The target is interleukin-15 (IL-15) from Marmota monax: NWEDVRKDLQKIENLIQSLHMDATLYTESDVHPRCKVTAMNCFLLELEVISHESRDGDIEETVKNLILLANSSLSSNGNITESGCKVCEELEEKNITEFLESFKHIVQMFINPP

The starting binder is a nanobody, numbered sequentially along its chain: EVQLVESGGGLVQPGGSLTLSCAASGSSYSPYYMAWYRQAPGKKRELVAGISLFGLIIYMDSVKGRFTISRDNAKNSVYLQMNSLRAEDTAVYYCAARAVSRSKASDRYDYWGQGTLVTVSS

Modelled complex:
């Protein structure tokens, strides 16, 4: 469920604070509700970049768990077809701090749909 | 230094099926994201489907339900099963891999295959 995704994301944020990583990540800041599934997929793909760049086993394990939970929760929401949404590579590149903040925001949107 | 080799392209009638294969070689690591792109004459290259190391799958809207991407991490291979083909699917299909050796997101498509032609024609 999306509450468990939020907990994993917070754990990742806490673990990253002791690391220095230069990566930039494709990040959508203003997620339109009709594109939320598309945007979520982009966030999840970029989270694998963080896992790889961290070279940290606890981060890797938490990312794997987060992706499993998110995939399961997206499947439970039924078949949603989204069109007219940006592809991931069209998104603005942001640093990790900005990325995680936007990621927490979209997770909250899934917890409390507008 | 990953080399990508595509196979499986060809001529097929509308409604037909093809399976594209892409094998990664030359390096012992698995790229975290492998994808199929296509480019029709006069058009920009576009993402068709992608699959990540941890199992995230992305499809472009027009191929959802018709195409299936899969990955064999032991063989460093990705496959695209293409069903219910239409004339608009005619394109050169490219396998691509992202490796995380670069800090900028836009620099992470490091490896591309040479492409395999798919022609859907009566």
């Amino acid at each position: 469920n999306w509450e468990d995704v939020r907990k994993d994301l917070q754990k990742i944020e806490n673990l990253i604070q002791s690391l220095h990583m230069d990566a930039t990540l494709y990040t959508e800041s203003d997620v339109h509700p009709r594109c939320k599934v598309t945007a979520m997929n982009c966030f999840l793909l970029e989270l694998e970049v963080i896992s790889h760049e961290s070279r940290d086993g606890d981060i890797e394990e938490t990312v794997k768990n987060l992706i499993l939970l998110a995939n399961s929760s997206l499947s439970s929401n039924g078949n949603i077809t989204e069109s007219g949404c940006k592809v991931c590579e069209e998104l603005e590149e942001k640093n990790i701090t900005e990325f995680l903040e936007s990621f927490k925001h979209i997770v909250q949107m899934f917890i409390n749909p507008p | 230094e990953v080399q990508l080799v595509e196979s499986g392209g060809g001529l097929v009638q509308p409604g037909g099926s093809l399976t594209l294969s892409c094998a990664a070689s030359g390096s012992s690591y698995s790229p975290y994201y492998m994808a199929w792109y296509r480019q029709a004459p006069g058009k920009k290259r576009e993402l068709v489907a992608g699959i990540s190391l941890f199992g995230l799958i992305i499809y472009m809207d027009s191929v959802k339900g018709r195409f299936t991407i899969s990955r064999d991490n032991a063989k460093n291979s990705v496959y695209l099963q293409m069903n219910s083909l239409r004339a608009e699917d005619t394109a050169v299909y490219y396998c691509a891999a992202r490796a995380v050796s670069r800090s900028k997101a836009s620099d992470r498509y490091d490896y591309w295959g040479q492409g395999t032609l798919v022609t859907v024609s009566s």

All structures here are computed, and the effects on binding are predictions that no experiment has tested.

The first round makes the binder mutation Phe54Glu, which is expected to hurt. Phe54, in CDR2, rests its ring against a helical patch of the target formed by Glu48, Ser51, Glu60, Val63, Lys64 and Ile67, while its backbone hydrogen-bonds to Glu48. Glutamate reaches only Glu48, Lys64 and Ile67, the hydrogen bond disappears, and the binder shifts. A carboxylate is probably a poor substitute for a ring on a surface that mixes nonpolar and acidic side chains. The starting design remains the parent sequence.

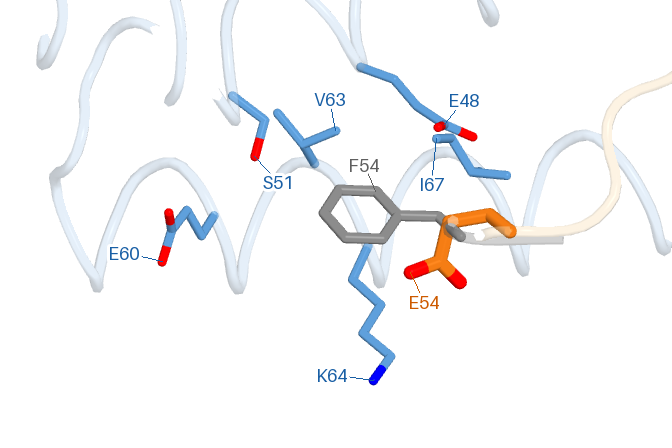
Phe54Glu beside target Glu48, Val63, Lys64 and Ile67, with the old side chain in gray, the new one in orange and target residues in blue. In every panel, a dashed line is a polar contact in that particular model; the text counts only contacts that most of the models share.

With Ala105Pro + Asp110Arg, both in CDR3, predicted affinity increases. Neither original residue has a lasting contact with IL-15. Pro105 only grazes target Glu53, whereas Arg110 forms a salt bridge with target Glu89, which gives up its hydrogen bond to binder Tyr37. Turning a negative charge positive near a glutamate is a plausible source of the gain, though this round cannot separate the mutations. Both enter the parent sequence.

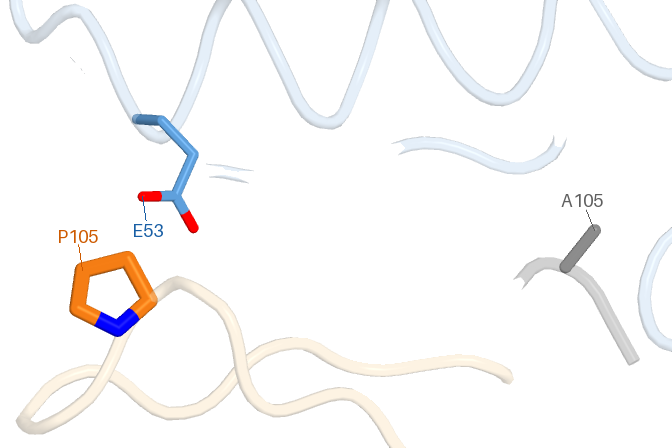
Ala105Pro near target Glu53, with the old binder superimposed on the new pose.

Ser30Gln + Phe54Trp + Arg98Met is disfavored by the calculation. Position 30, in CDR1, makes no stable contact before or after. Trp54 covers much of the same patch as phenylalanine but loses target Ile67 and the backbone hydrogen bond to target Glu48. In CDR3, Arg98 has salt bridges with target Glu46 and Glu89, which neutral methionine exchanges for a glancing contact with target Tyr26. The bulkier ring, the missing charge or both could be responsible, and the parent sequence is unchanged.

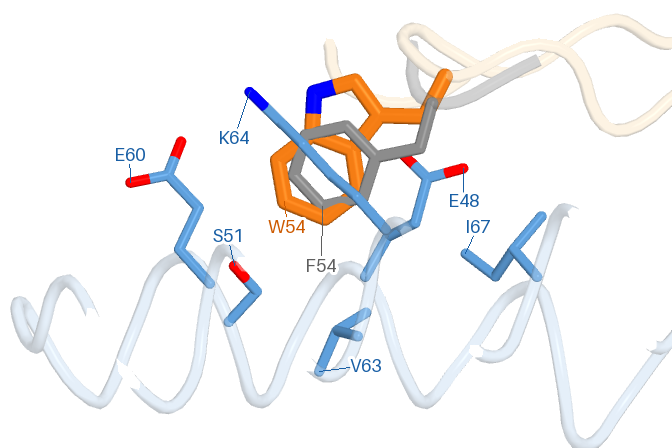
Phe54Trp among target Glu48, Ser51, Glu60, Val63, Lys64 and Ile67.

Leu53Glu, in CDR2, leaves predicted affinity about the same. The backbone keeps its hydrogen bond to target Glu48, and the new side chain adds one to target His52, but it also brings a negative charge close to Glu48. The binder moves, making new contacts with target Asn77, Asn79 and Thr81 and losing, among others, the salt bridge from its Arg98 to target Glu46. Gains and losses appear to cancel, and the parent sequence keeps Leu53.

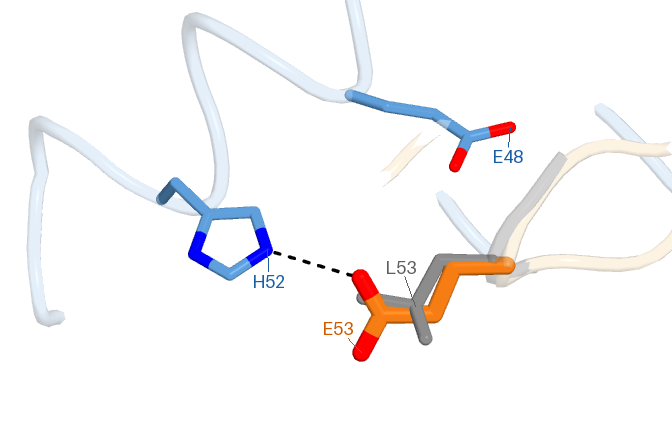
Leu53Glu with target Glu48 and His52.

The next round combines Ser30Ile + Tyr33Phe + Arg98Lys, and the design ranks higher. Ile30 gives CDR1 a nonpolar contact with target His52 that serine lacks. Phe33 lies against target Leu45 as tyrosine does, so that contact needs no hydroxyl. Lys98 retains the salt bridge to target Glu89 while giving up arginine's contacts with target Tyr26 and Glu46. Nearby, binder Arg108 settles against target Val49 and loses its salt bridge to target Glu93, and the backbone of binder Ser101 hydrogen-bonds to target His52. This comparison alone cannot assign the credit, and all three mutations are carried forward.

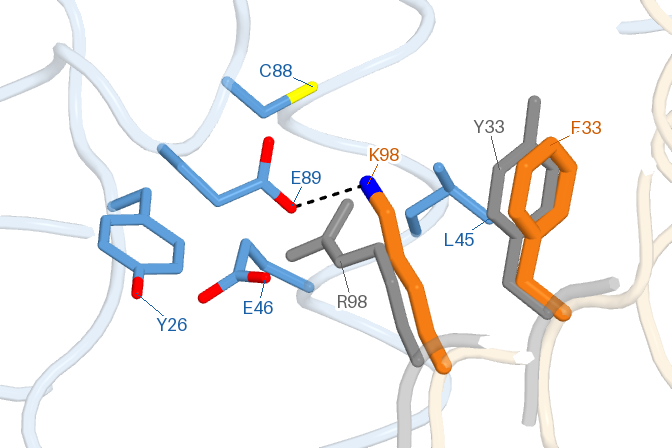
Arg98Lys and Tyr33Phe with target Tyr26, Leu45, Glu46 and Glu89.

For Ile58His, in CDR2, the predicted effect is negative. Both side chains touch target Asn41, so the direct contact explains little. The differences lie elsewhere: despite some new contacts, binder Leu56 leaves target Leu45, and binder Val100 and Ser101 let go of target His52. A polar ring replacing a branched aliphatic group may disturb how the loops sit. Ile58 stays.

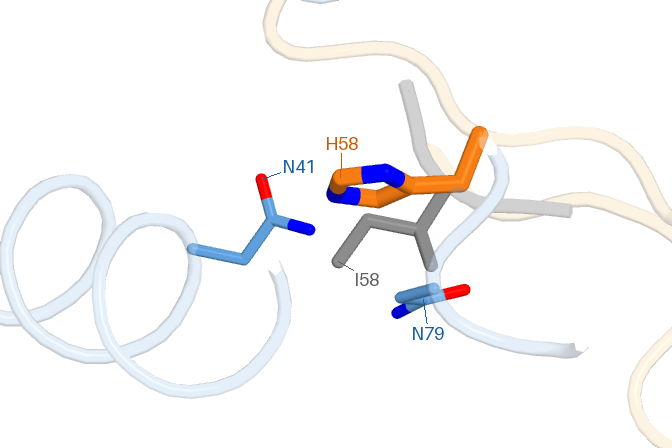
Ile58His near target Asn41 and Asn79.

Leu53Lys ranks level with the parent sequence. A positive charge might seem a natural partner for target Glu48, but lysine forms no salt bridge and simply preserves the backbone hydrogen bond. At target His52, binder Tyr29 takes over from Ile30 and Ser101. An opposite charge in the neighborhood does not guarantee an ion pair, and the mutation is not kept.

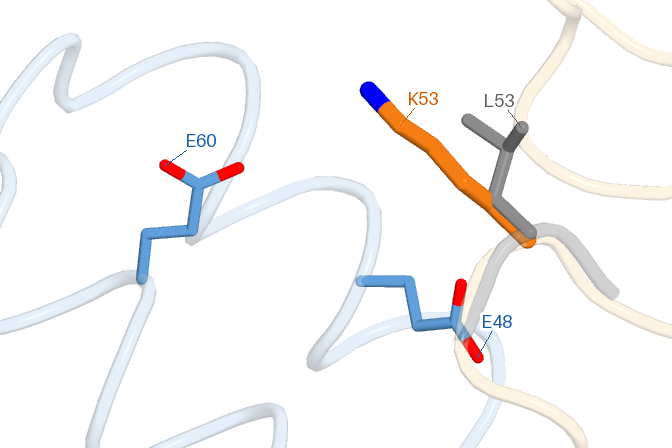
Leu53Lys with target Glu48 and Glu60.

Tyr32Met, in CDR1, is expected to make little difference. Tyrosine leans on target Val49, while the flexible methionine lies against target Glu48 and His52. Binder Pro105 also reaches His52, but the backbone hydrogen bonds from binder Ser101 and Arg102 to the target are lost. This looks like an even trade, and Tyr32 remains.

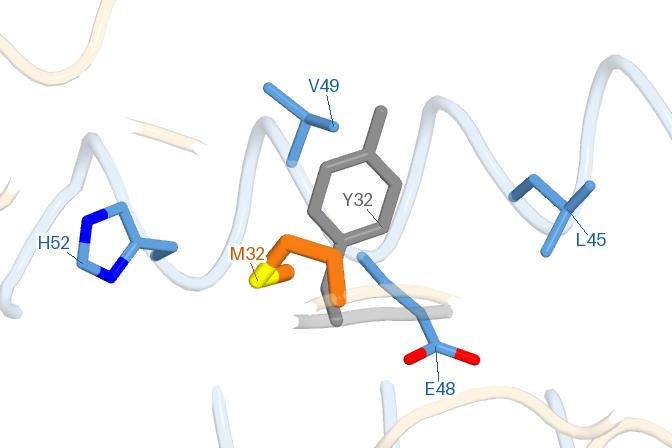
Tyr32Met among target Leu45, Glu48, Val49 and His52.

With Phe54Ser + Leu56Ser + Ser106Trp, predicted affinity decreases sharply. In the parent sequence, Phe54 covers the patch around target Val63 and Ile67, and Leu56 covers target Leu44 and Leu45. Ser106, in CDR3, only skims target Asp22, Ala23 and Glu53. The mutant cannot be placed reliably on IL-15, so its contacts are unknown. Small, polar serines probably strip CDR2 of its hydrophobic anchor, although a bulky Trp106 could also interfere. None of these mutations is retained.

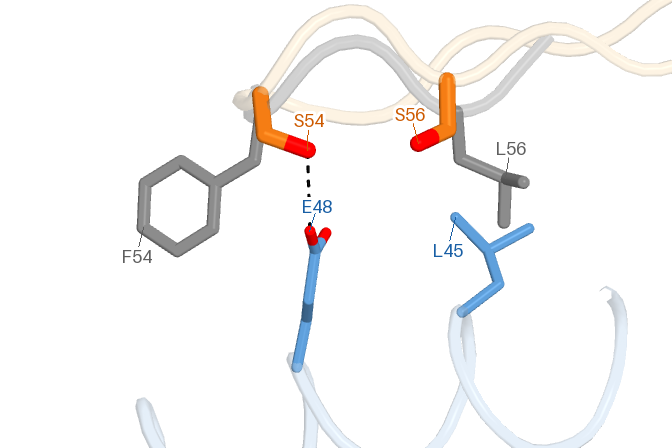
Phe54Ser and Leu56Ser near target Leu45 and Glu48, with the old binder overlaid on the new pose.

The reversion Pro105Ala has an essentially neutral predicted effect. Proline rests on target Glu53. Alanine sits elsewhere, against target Leu25, Tyr26 and Glu93, with backbone hydrogen bonds to Thr24, Tyr26 and Glu93. Meanwhile, some binder contacts with target His52 and Arg55 disappear. CDR3 thus seems to have alternative arrangements of similar merit. The result also hints that Asp110Arg matters more than its partner in the second round, though the background has since changed. The parent sequence keeps Pro105.

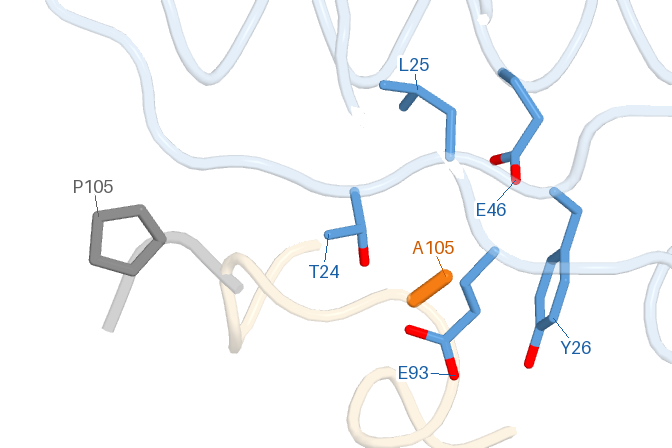
Pro105Ala with target Thr24, Leu25, Tyr26 and Glu93, the old binder superimposed on the new pose.

Val100Gln + Pro105Asp is strongly disfavored by the calculation. These CDR3 positions originally present compact, nonpolar surfaces, Val100 to target His52 and Pro105 to target Glu53. No trustworthy arrangement of the mutant complex emerges, so any explanation is tentative. Aspartate may be repelled by Glu53, and the longer, polar glutamine may fit poorly where valine sits. Both mutations are dropped.

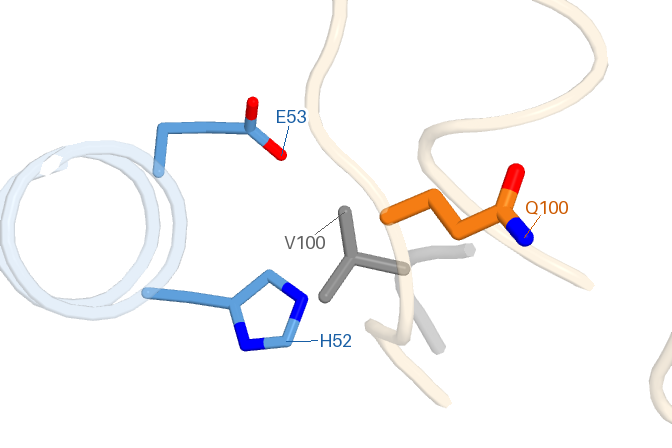
Val100Gln beside target His52 and Glu53.

Another reversion, Lys98Arg, ranks lower. Arginine keeps the salt bridge to target Glu89 and regains the one to target Glu46, which sounds like an advantage. However, binder Arg108 comes off target Val49 and pairs again with target Glu93, undoing the change seen in the fifth round. The smaller lysine may leave Arg108 better placed. This single mutation isolates a preference for lysine in this background and shows that an added salt bridge need not improve a design. Lys98 stays.

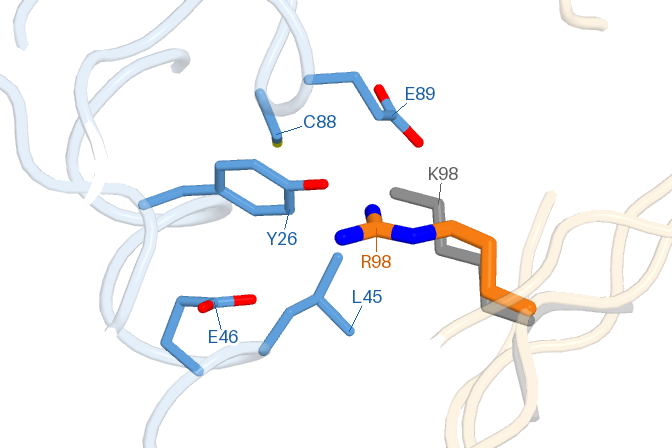
Lys98Arg with target Tyr26, Leu45, Glu46 and Glu89.

Tyr32Val + Phe54Tyr + Leu56Ile is neither favored nor disfavored. Val32 touches target Glu48 and His52 as well as Val49. Tyr54 holds on to target Glu48, Lys64 and Ile67 and adds a backbone hydrogen bond to Asn71, but loses Ser51 and Val63. Ile56 still covers target Leu44 and Leu45 and extends to Asn41 and Ile67. The binder shifts, and its Ile30 leaves target His52. The set is probably tolerated because it preserves a ring at 54 and nonpolar side chains at 32 and 56. The parent sequence stands.

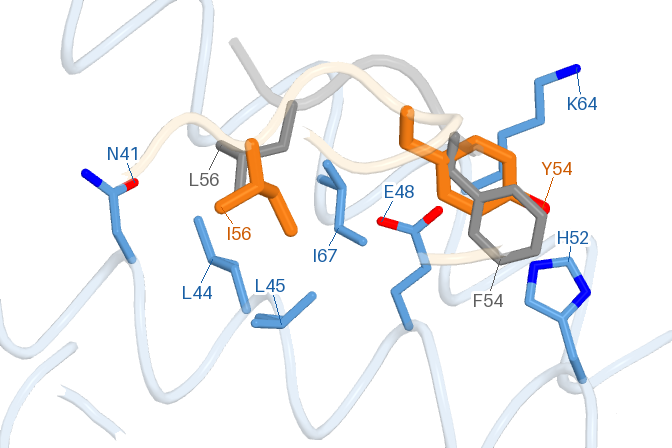
Phe54Tyr and Leu56Ile among target Asn41, Leu44, Leu45, Glu48, Lys64 and Ile67.

Leu53Glu is tried on the current parent sequence, and the predicted effect is positive. Its local contacts match those of the fourth round: the backbone bonds to target Glu48, and the carboxylate, though close to that like charge, hydrogen-bonds to target His52. This time the binder holds its position and loses only the backbone hydrogen bond from its Ser101 to His52. The background now includes Ile30, Phe33 and Lys98, which may let the new bond form at less cost. A mutation's value can depend on the surrounding sequence, and here binder Glu53 is carried forward.

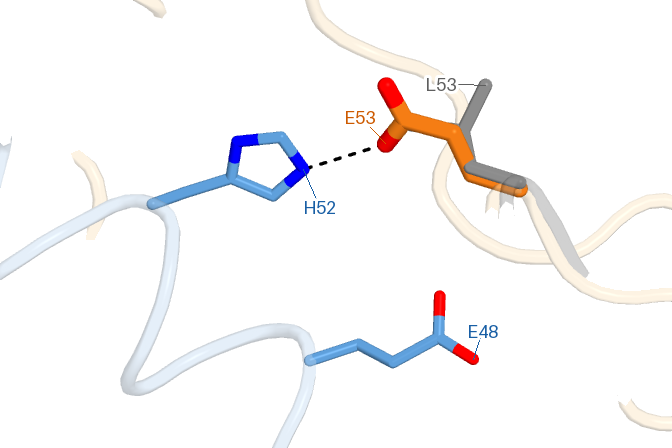
Leu53Glu beside target Glu48 and His52.

Phe54Leu + Lys98Arg + Ser103Asp produces no clear change in predicted affinity. Leu54 keeps the backbone hydrogen bond and the contacts with target Glu48, Lys64 and Ile67, but misses Ser51 and Val63. Arg98 again bridges target Glu46 and Glu89. In CDR3, Ser103 has a backbone hydrogen bond to target Arg55, whereas Asp103 merely brushes it despite the opposite charge. New contacts from binder Ile58 and Tyr59 to target Ile80 may offset the losses, but the individual effects cannot be separated. These mutations are not adopted.

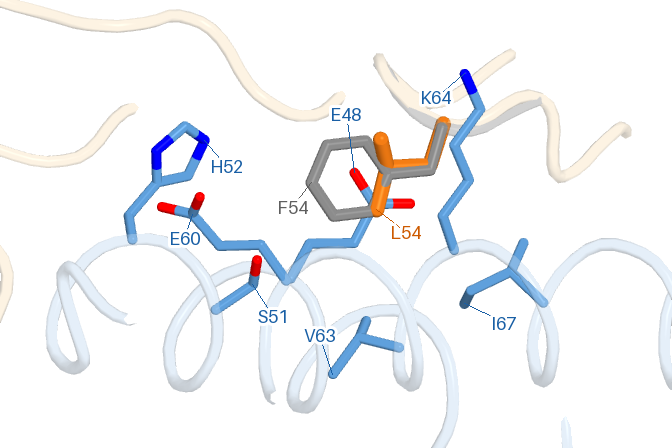
Phe54Leu among target Glu48, Ser51, Val63, Lys64 and Ile67.

Leu56Trp + Val100Trp + Arg108Leu is expected to hurt badly. In the parent sequence, Leu56 lies over target Leu44 and Leu45, and Val100 sits against target Val49 and His52. Binder Arg108 forms a salt bridge with target Glu46, hydrogen-bonds to the backbone of target Thr24 and rests on target Tyr26 and Val49. The mutant's position on IL-15 is too uncertain for its contacts to be read. The tryptophans may be too bulky for sites that hold smaller aliphatic side chains, and leucine cannot supply arginine's charge or side-chain hydrogen bonds, but no single mutation can be blamed. The parent sequence is retained.

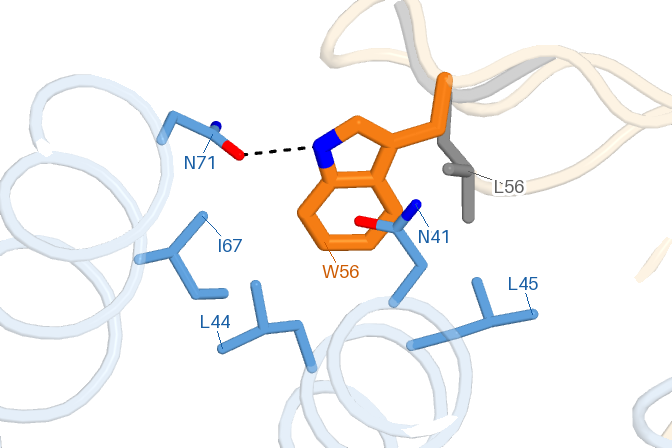
Leu56Trp among target Asn41, Leu44, Leu45, Ile67 and Asn71, with the old binder overlaid on the new pose.

The best design overall carries Ser30Ile + Tyr33Phe + Leu53Glu + Arg98Lys + Ala105Pro + Asp110Arg, and it ranks far higher than the start in the calculation. Its sequence is: EVQLVESGGGLVQPGGSLTLSCAASGSSYIPYFMAWYRQAPGKKRELVAGISEFGLIIYMDSVKGRFTISRDNAKNSVYLQMNSLRAEDTAVYYCAAKAVSRSKPSDRYRYWGQGTLVTVSS

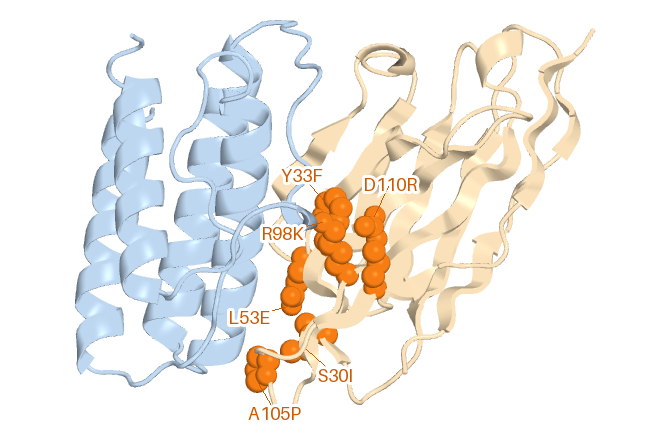
The whole final complex, with IL-15 in pale blue, the binder in pale orange and the side chains that differ from the start as orange spheres.

Against this target, the predictions favor a hydrophobic CDR2 lying on the helices. Binder position 54 suits a sizeable, largely nonpolar side chain against target Val63, Lys64 and Ile67, and position 56 an aliphatic one over target Leu44 and Leu45. Phenylalanine and leucine fill these roles, with tyrosine or leucine at 54 and isoleucine at 56 tolerated in the combinations tried. Isoleucine is preferred to histidine at 58. Around this core, binder Ser52 and the backbone at 53 and 54 hydrogen-bond to target Glu48, and binder Glu53 bonds to target His52, with a benefit that depends on the background.

Nonpolar surfaces at binder positions 30, 32, 33 and 100 cover target Leu45, Val49 and His52, with some freedom at 32. The target's acidic residues are best met by positive charge in CDR3: lysine in preference to arginine at 98 for Glu89, and Arg108 for Glu46. Binder Arg110 arrives in a favored pair, although it has no lasting contact in the final model.

The predictions argue against glutamate at 54 and against the combination that puts tryptophan there while removing the charge at 98. The largest predicted losses come from sets of mutations that replace nonpolar contacts at 54 and 56, or at 100 and 105, with polar or charged side chains, or that crowd 56 and 100 with tryptophan while removing Arg108.